User: A phenylalanine follows a lysine and a proline in one loop of this CheY-like chemotaxis protein from Catenuloplanes. How do mutations affect a nanobody modelled against that spot?

Target: MAHVIAAEDEPEIQQLLRLILERAGHTVIVVGDGAAVLAAVAEHRPDLVLLDLGLPHVGGLDLCRALRGDPATGALPIGVVSGQITPPFTAVYDAGATAVLVKPFTRAQLLELVDTLSAVPVAPSRPGSADQYA

Starting nanobody: QVQLQESGGGSVQAGGSLTLSCAASGYTDSIYLMGWFRQAPGKENEGVAAIMTIVGLTTYADSVKGRFTISRDNAKDTVYLRMNSLKPEDTAIYYCASASLDDDDDDEYDYWGQGTQVTVSS

A model of the two together, with the target as the first chain:
Amino acid sequence: MAHVIAAEDEPEIQQLLRLILERAGHTVIVVGDGAAVLAAVAEHRPDLVLLDLGLPHVGGLDLCRALRGDPATGALPIGVVSGQITPPFTAVYDAGATAVLVKPFTRAQLLELVDTLSAVPVAPSRPGSADQYA
Amino acid sequence: QVQLQESGGGSVQAGGSLTLSCAASGYTDSIYLMGWFRQAPGKENEGVAAIMTIVGLTTYADSVKGRFTISRDNAKDTVYLRMNSLKPEDTAIYYCASASLDDDDDDEYDYWGQGTQVTVSS
Repeated sequence: MAHVIAAEDEPEIQQLLRLILERAGHTVIVVGDGAAVLAAVAEHRPDLVLLDLGLPHVGGLDLCRALRGDPATGALPIGVVSGQITPPFTAVYDAGATAVLVKPFTRAQLLELVDTLSAVPVAPSRPGSADQYA
Repeated sequence: QVQLQESGGGSVQAGGSLTLSCAASGYTDSIYLMGWFRQAPGKENEGVAAIMTIVGLTTYADSVKGRFTISRDNAKDTVYLRMNSLKPEDTAIYYCASASLDDDDDDEYDYWGQGTQVTVSS
């Protein structure tokens, strides 16, 4: 079980992400605008974030850099989920992403991404989090 | 359950074109992804093209980029593979596959068609 913020502006993909992840027992908050992502992370204190790179107003790479540059979120696992990228994903990892999933993806690939991000052994950015990995 | 029916296979000379169709029937409301795979004699099954049927995003194997186009008909739960500039190495059995949200198995694609033969002669 993970608490996920998913940043995605396409409504059909928002619904797909919510349905897949909630059926697997995760909680999901969807944010449709890059400008709202950092505030949502600060408010909800997720275990991981999924970022599309093509978000309006603030792009996903800039969000990766912002999350890594803030001590409160510097260790937060970041999955980039995008259709606008090809290997090698150097710019994405340099910006601070933990893992990458290219669209189109299957249900199994999305769940594997989240499981991989949830298994990262990092100290929580907020004291007393009950969602620490075992 | 979902059933997939491929059509449009056949024989063509190198440089020619074919269009494959895959019609989905049964419980199709939760299909979110459809794809084409192929298996040549003595080779492993390989992905050729896929489309996220809910939004139309596509991907292609490097070996077919620029020659093949996957598309959809939203009204009929049908996807197409338009194959241009065919080469002898495109000879294979072509399979349609689909992924549904309400299937709980571990496979990436839940349902498969029976396959249609494409033969490209030099």

Expert: That is the target's F105, numbering each chain sequentially rather than by an antibody scheme. All structures here are computed, so every binding effect is a prediction. Mutations are in the nanobody, and the residues they touch are the target's. Each variant is compared with the working design, the best so far.

User: D102, in CDR3, grazes the target's R23. Does D102→S weaken binding?

Expert: No, predicted binding looks unaffected. Serine also grazes R23, so the charge probably matters little. The starting design stays.

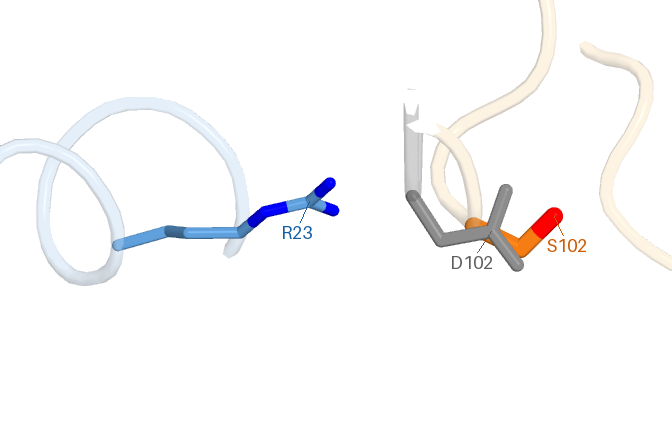
D102→S beside target R23, with the old side chain gray, the new one orange and target residues blue. These views use one predicted model apiece and draw its polar contacts as dashes; the discussion ignores those that don't recur across predictions.

User: M52, in CDR2, rests against the target's P104 and F105. Is M52→S an improvement or a regression?

Expert: A large predicted regression, with no reliable binding pose. Small, polar serine probably leaves that hydrophobic patch uncovered.

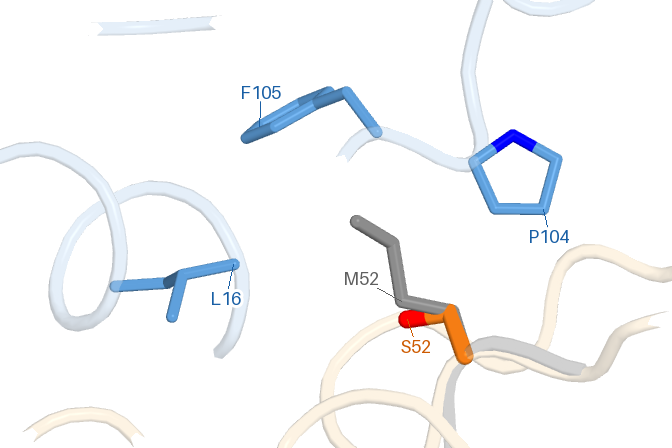
M52→S, overlaid on the earlier pose, with target L16, P104 and F105.

User: CDR3's D103 brushes the target's R107. Does D103→E give better affinity?

Expert: No, about equal predicted affinity. Glutamate brushes both R23 and R107, apparently too lightly to matter, and is not kept.

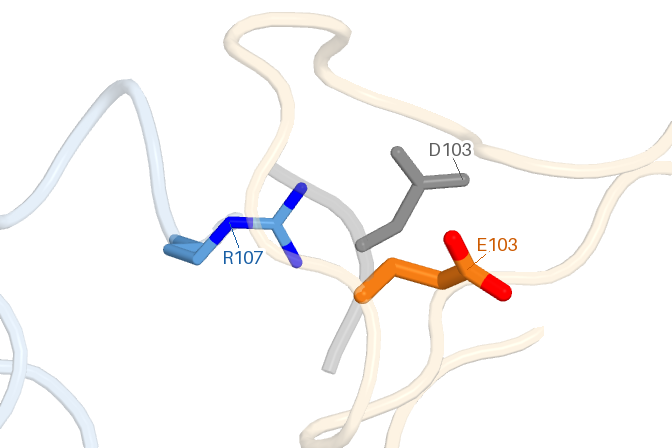
D103→E with target R107.

User: Besides M52 on that loop, CDR2's L57 lies against the target's K103. Is M52→F + L57→D a gain-of-affinity change?

Expert: Yes, predicted affinity improves, making this the working design. F52 keeps P104 and F105 and adds I13, L16 and K103, seemingly bridging the target's helix and loop. D57 still meets K103, whose charge may suit it. Neither mutation can be credited alone.

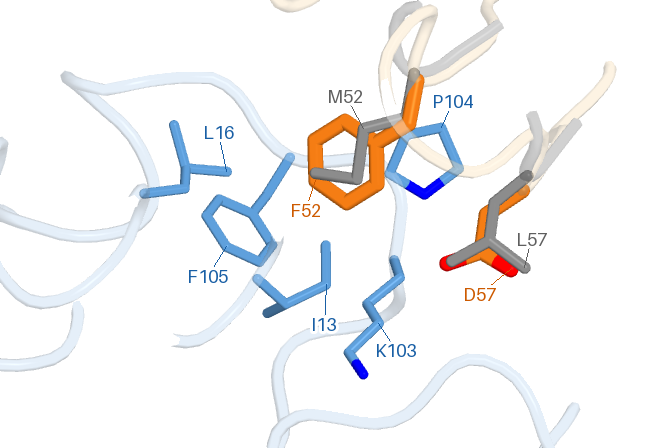
M52→F + L57→D with target I13, L16, K103, P104 and F105.

User: CDR1's L33 contacts the target's P104 and T106, CDR2's A50 grazes P104, and D57 meets K103. Does L33→R + A50→Y + D57→E weaken binding?

Expert: Yes, sharply in the prediction, and no dependable pose emerges. Arginine and tyrosine may crowd the loop, though the culprit is uncertain.

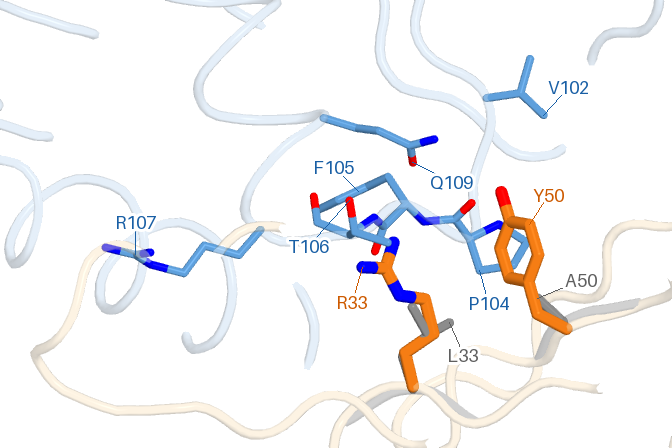
L33→R and A50→Y, overlaid on the earlier pose, near target P104, F105 and T106.

User: What about L33→S + T58→Y + D104→Q? L33 covers the target's P104 and T106, CDR2's T58 skims K103 and P104, and CDR3's D104 has a backbone hydrogen bond with R107. Improvement or regression?

Expert: A predicted regression. S33 only brushes P104, Y58 stays peripheral, and the R107 bond shifts from binder position 104 to 103. Losing leucine's nonpolar cover is one plausible cause.

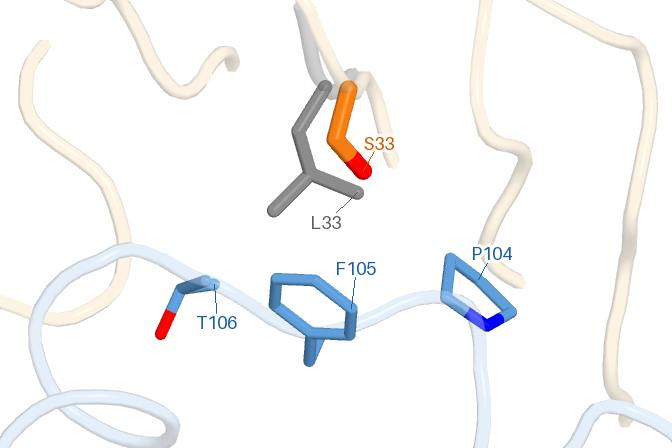
L33→S with target P104, F105 and T106.

User: CDR2's I54 touches the target's E12, I13 and L16, while CDR3's D103 and D107 have no steady partners. Does I54→R + D103→V + D107→E give better affinity?

Expert: Yes, better predicted affinity, and all three carry forward. R54 touches only E12, an opposite charge, while V103 and E107 form backbone hydrogen bonds with the target's R107. The binder's L101 trades I20 for L19, and its Y32 loses T106 and a bond to R107's backbone. Charge matching or a resettled CDR3 could explain the gain.

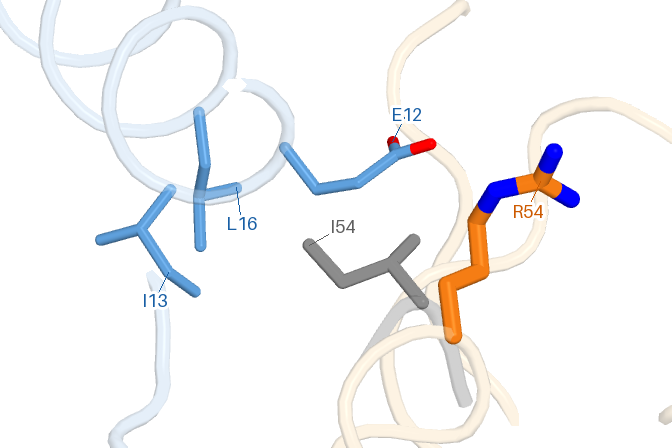
I54→R with target E12, I13 and L16.

User: CDR3's D105 has a salt bridge and a backbone hydrogen bond with the target's R107. Is D105→S a gain-of-affinity substitution?

Expert: Yes, predicted affinity improves, so it joins the working design. Serine gives up the salt bridge but keeps the backbone bond, and the binder's V103 gains one with R23. Removing a charge from this very acidic loop may help it settle.

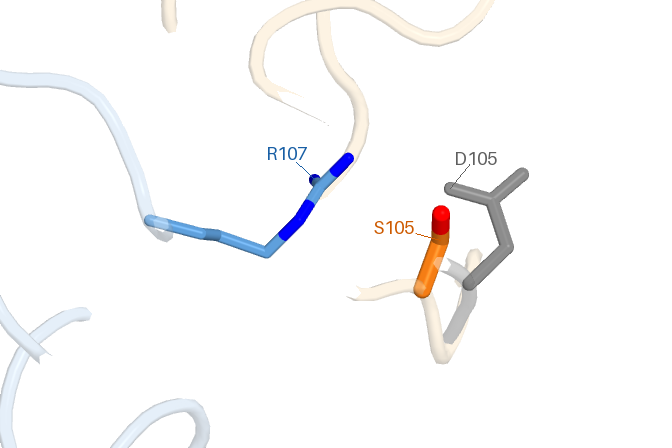
D105→S with target R107.

User: F52 spans the target's helix and loop, and CDR3's E108 leans on T106. Does F52→S + E108→W weaken binding?

Expert: Yes, predicted binding drops steeply, with no trustworthy pose. Serine at 52 was already damaging alone, so tryptophan's effect is unclear.

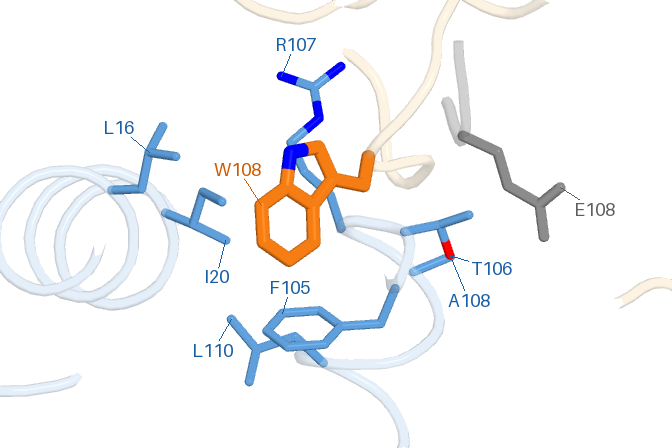
E108→W near target F105, T106, R107 and A108.

User: D57 meets the target's K103, and S105 has its backbone bond with R107. Is D57→S + S105→K an improvement or a regression?

Expert: A large predicted regression. S57 loses K103 and just grazes P104, while K105 keeps the backbone bond. Removing an acid near lysine and adding a base near arginine may both hurt.

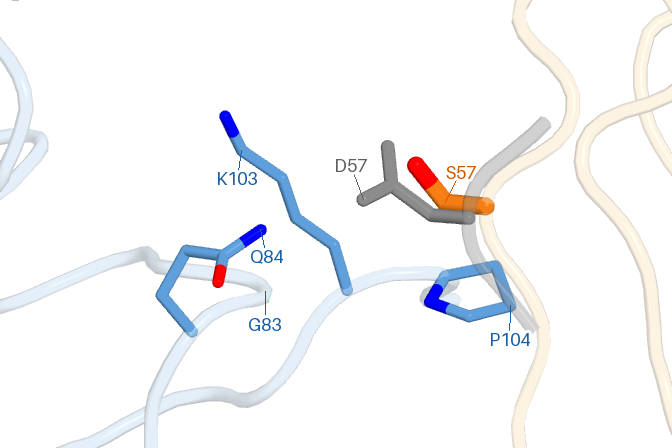
D57→S with target G83, Q84, K103 and P104.

User: L33 contacts the target's P104 and T106, CDR2's I51 skims P104, and E108 touches T106. Does L33→V + I51→L + E108→D give better affinity?

Expert: No, far poorer predicted affinity. D108 gains a hydrogen bond to T106 and L51 still skims P104, but V33 only brushes the loop, and the binder's V103 loses its R23 bond. Valine may be too short.

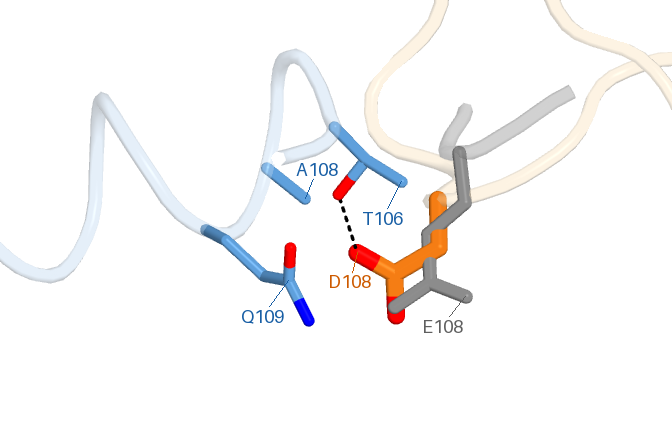
E108→D with target T106, A108 and Q109.

User: The binder's D104 now lies against the target's R23. Is D104→L a gain-of-affinity substitution?

Expert: No, it reduces predicted affinity. L104 keeps the contact, and it and S105 gain backbone bonds with R23, while L101 loses its own. An acid probably suits that arginine better.

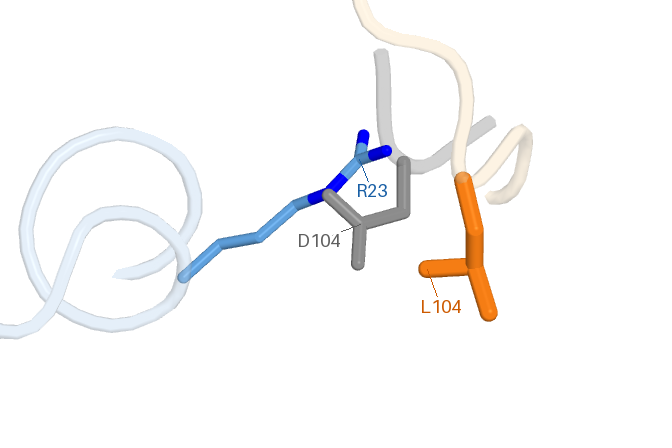
D104→L with target R23.

User: F52 contacts the target's I13, L16 and loop, and D104 meets R23. Does F52→Y + D104→N weaken binding?

Expert: Yes, greatly, in a prediction that finds no convincing pose. Tyrosine's hydroxyl may fit poorly among nonpolar neighbours, and asparagine removes the charge beside R23.

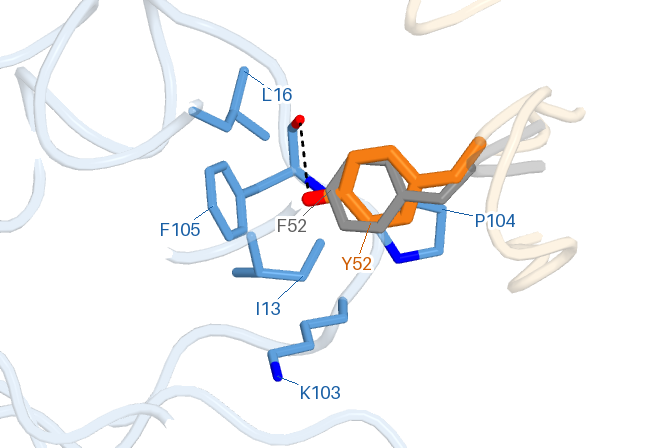
F52→Y with target I13, L16, K103, P104 and F105.

User: In CDR2, A50 grazes the target's P104 and T59 rests on it. Is A50→V + T59→A an improvement or a regression?

Expert: A large predicted regression. Both new residues contact P104, and the binder's Y32 loses a hydrogen bond to R107. These contacts don't explain so big a drop.

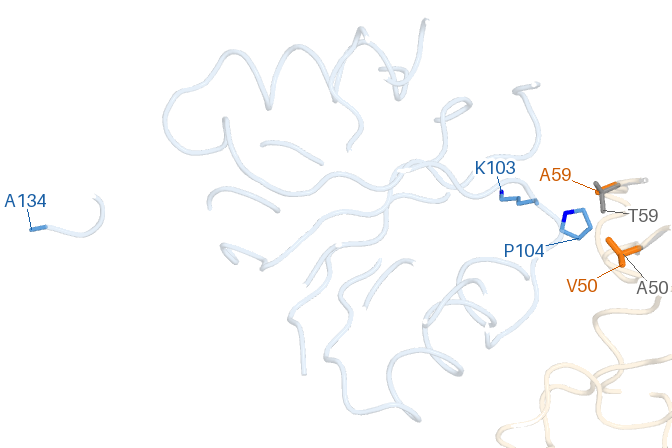
A50→V + T59→A with target K103, P104 and A134.

User: I51 skims the target's P104, T59 rests on it, and S105 bonds with R107. Does I51→L + T59→I + S105→N give better affinity?

Expert: No, much poorer predicted affinity, without a reliable pose. The fit around P104 may be tight, but the three effects can't be separated.

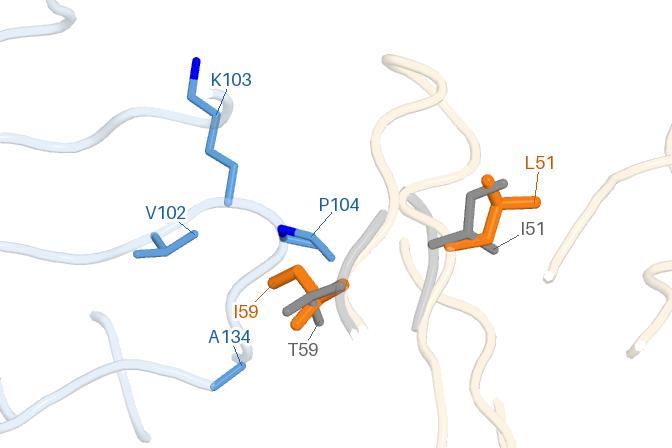
I51→L and T59→I, overlaid on the earlier pose, near target K103 and P104.

User: L33 touches the target's P104 and T106. In CDR3, S100 brushes R107, and D106 brushes A108 and L111. Is L33→F + S100→A + D106→S a gain-of-affinity change?

Expert: No, it reduces predicted affinity. F33 adds F105, A100 gains a backbone bond with R107, and S106 brushes only A108. However, the binder's R54 loses its packing against E12 and V103 its R23 bond, so the larger ring may shift the binder.

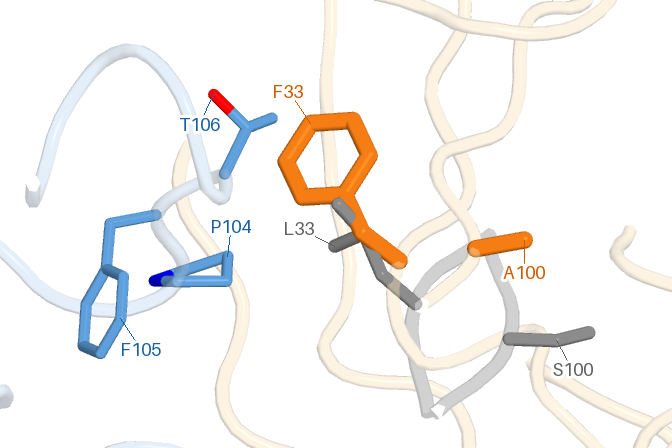
L33→F and S100→A with target P104, F105 and T106.

User: L33 sits on that same loop, and R54 has a salt bridge with the target's E12. Does L33→F + R54→L weaken binding?

Expert: Yes, predicted binding falls sharply. F33 again adds F105, and L54 touches E12 but cannot pair with its charge. That loss likely contributes, though the ring may too.

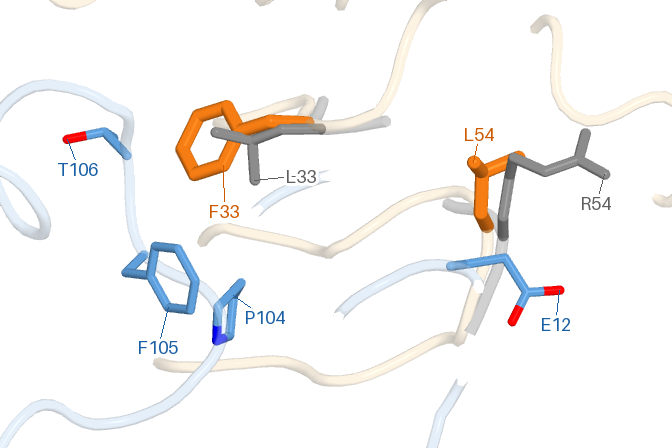
L33→F + R54→L with target E12, P104, F105 and T106.

User: F52 bridges helix and loop, CDR2's V55 contacts the target's E10, E12 and I13, and S100 brushes R107. Is F52→V + V55→Y + S100→M an improvement or a regression?

Expert: A large predicted regression, with no dependable pose. Valine probably underfills the space at 52, and the two bulkier residues may crowd their neighbours.

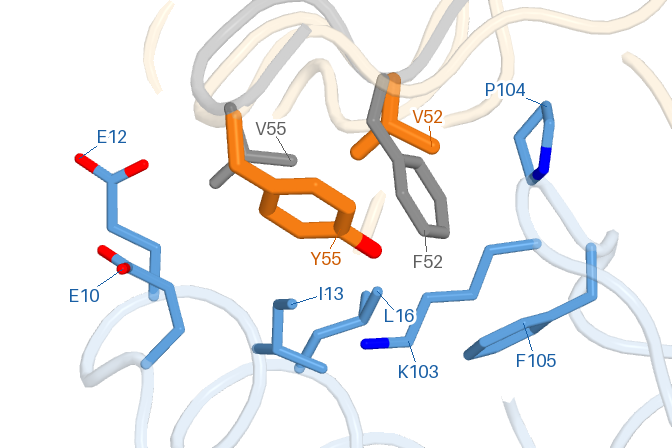
F52→V and V55→Y near target E10, E12, I13, L16 and F105.

User: Which design comes out best?

Expert: The one carrying M52→F + I54→R + L57→D + D103→V + D105→S + D107→E. Its predicted binding is far better than the start's, and its interface is modelled with confidence.

Final nanobody: QVQLQESGGGSVQAGGSLTLSCAASGYTDSIYLMGWFRQAPGKENEGVAAIFTRVGDTTYADSVKGRFTISRDNAKDTVYLRMNSLKPEDTAIYYCASASLDVDSDEEYDYWGQGTQVTVSS

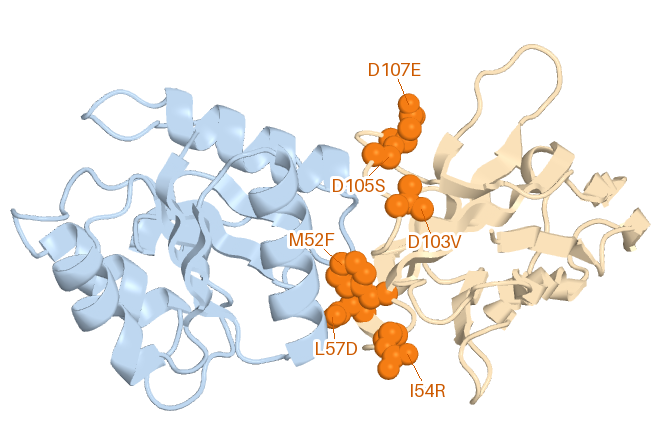
The final complex, target pale blue and binder pale orange, with side chains that differ from the start as orange spheres.

User: So what does this target want from a binder?

Expert: The predictions favor a nonpolar centre with matched charges around it. The binder's F52 covers the target's I13, L16, P104 and F105, with L33 and T59 flanking P104, and Y32 and L101 against L16. At the rim, they favor R54 by the target's E12, D57 by K103 and D104 by R23. CDR3 holds R23 and R107 largely through backbone bonds, with its D110 bridging to R107, and serine beats aspartate at binder position 105.

They disfavor small or hydroxyl-bearing residues at 52, replacing L33, resizing 50 and 59, and removing those rim charges. Most of this comes from combined mutations, so the individual preferences remain tentative.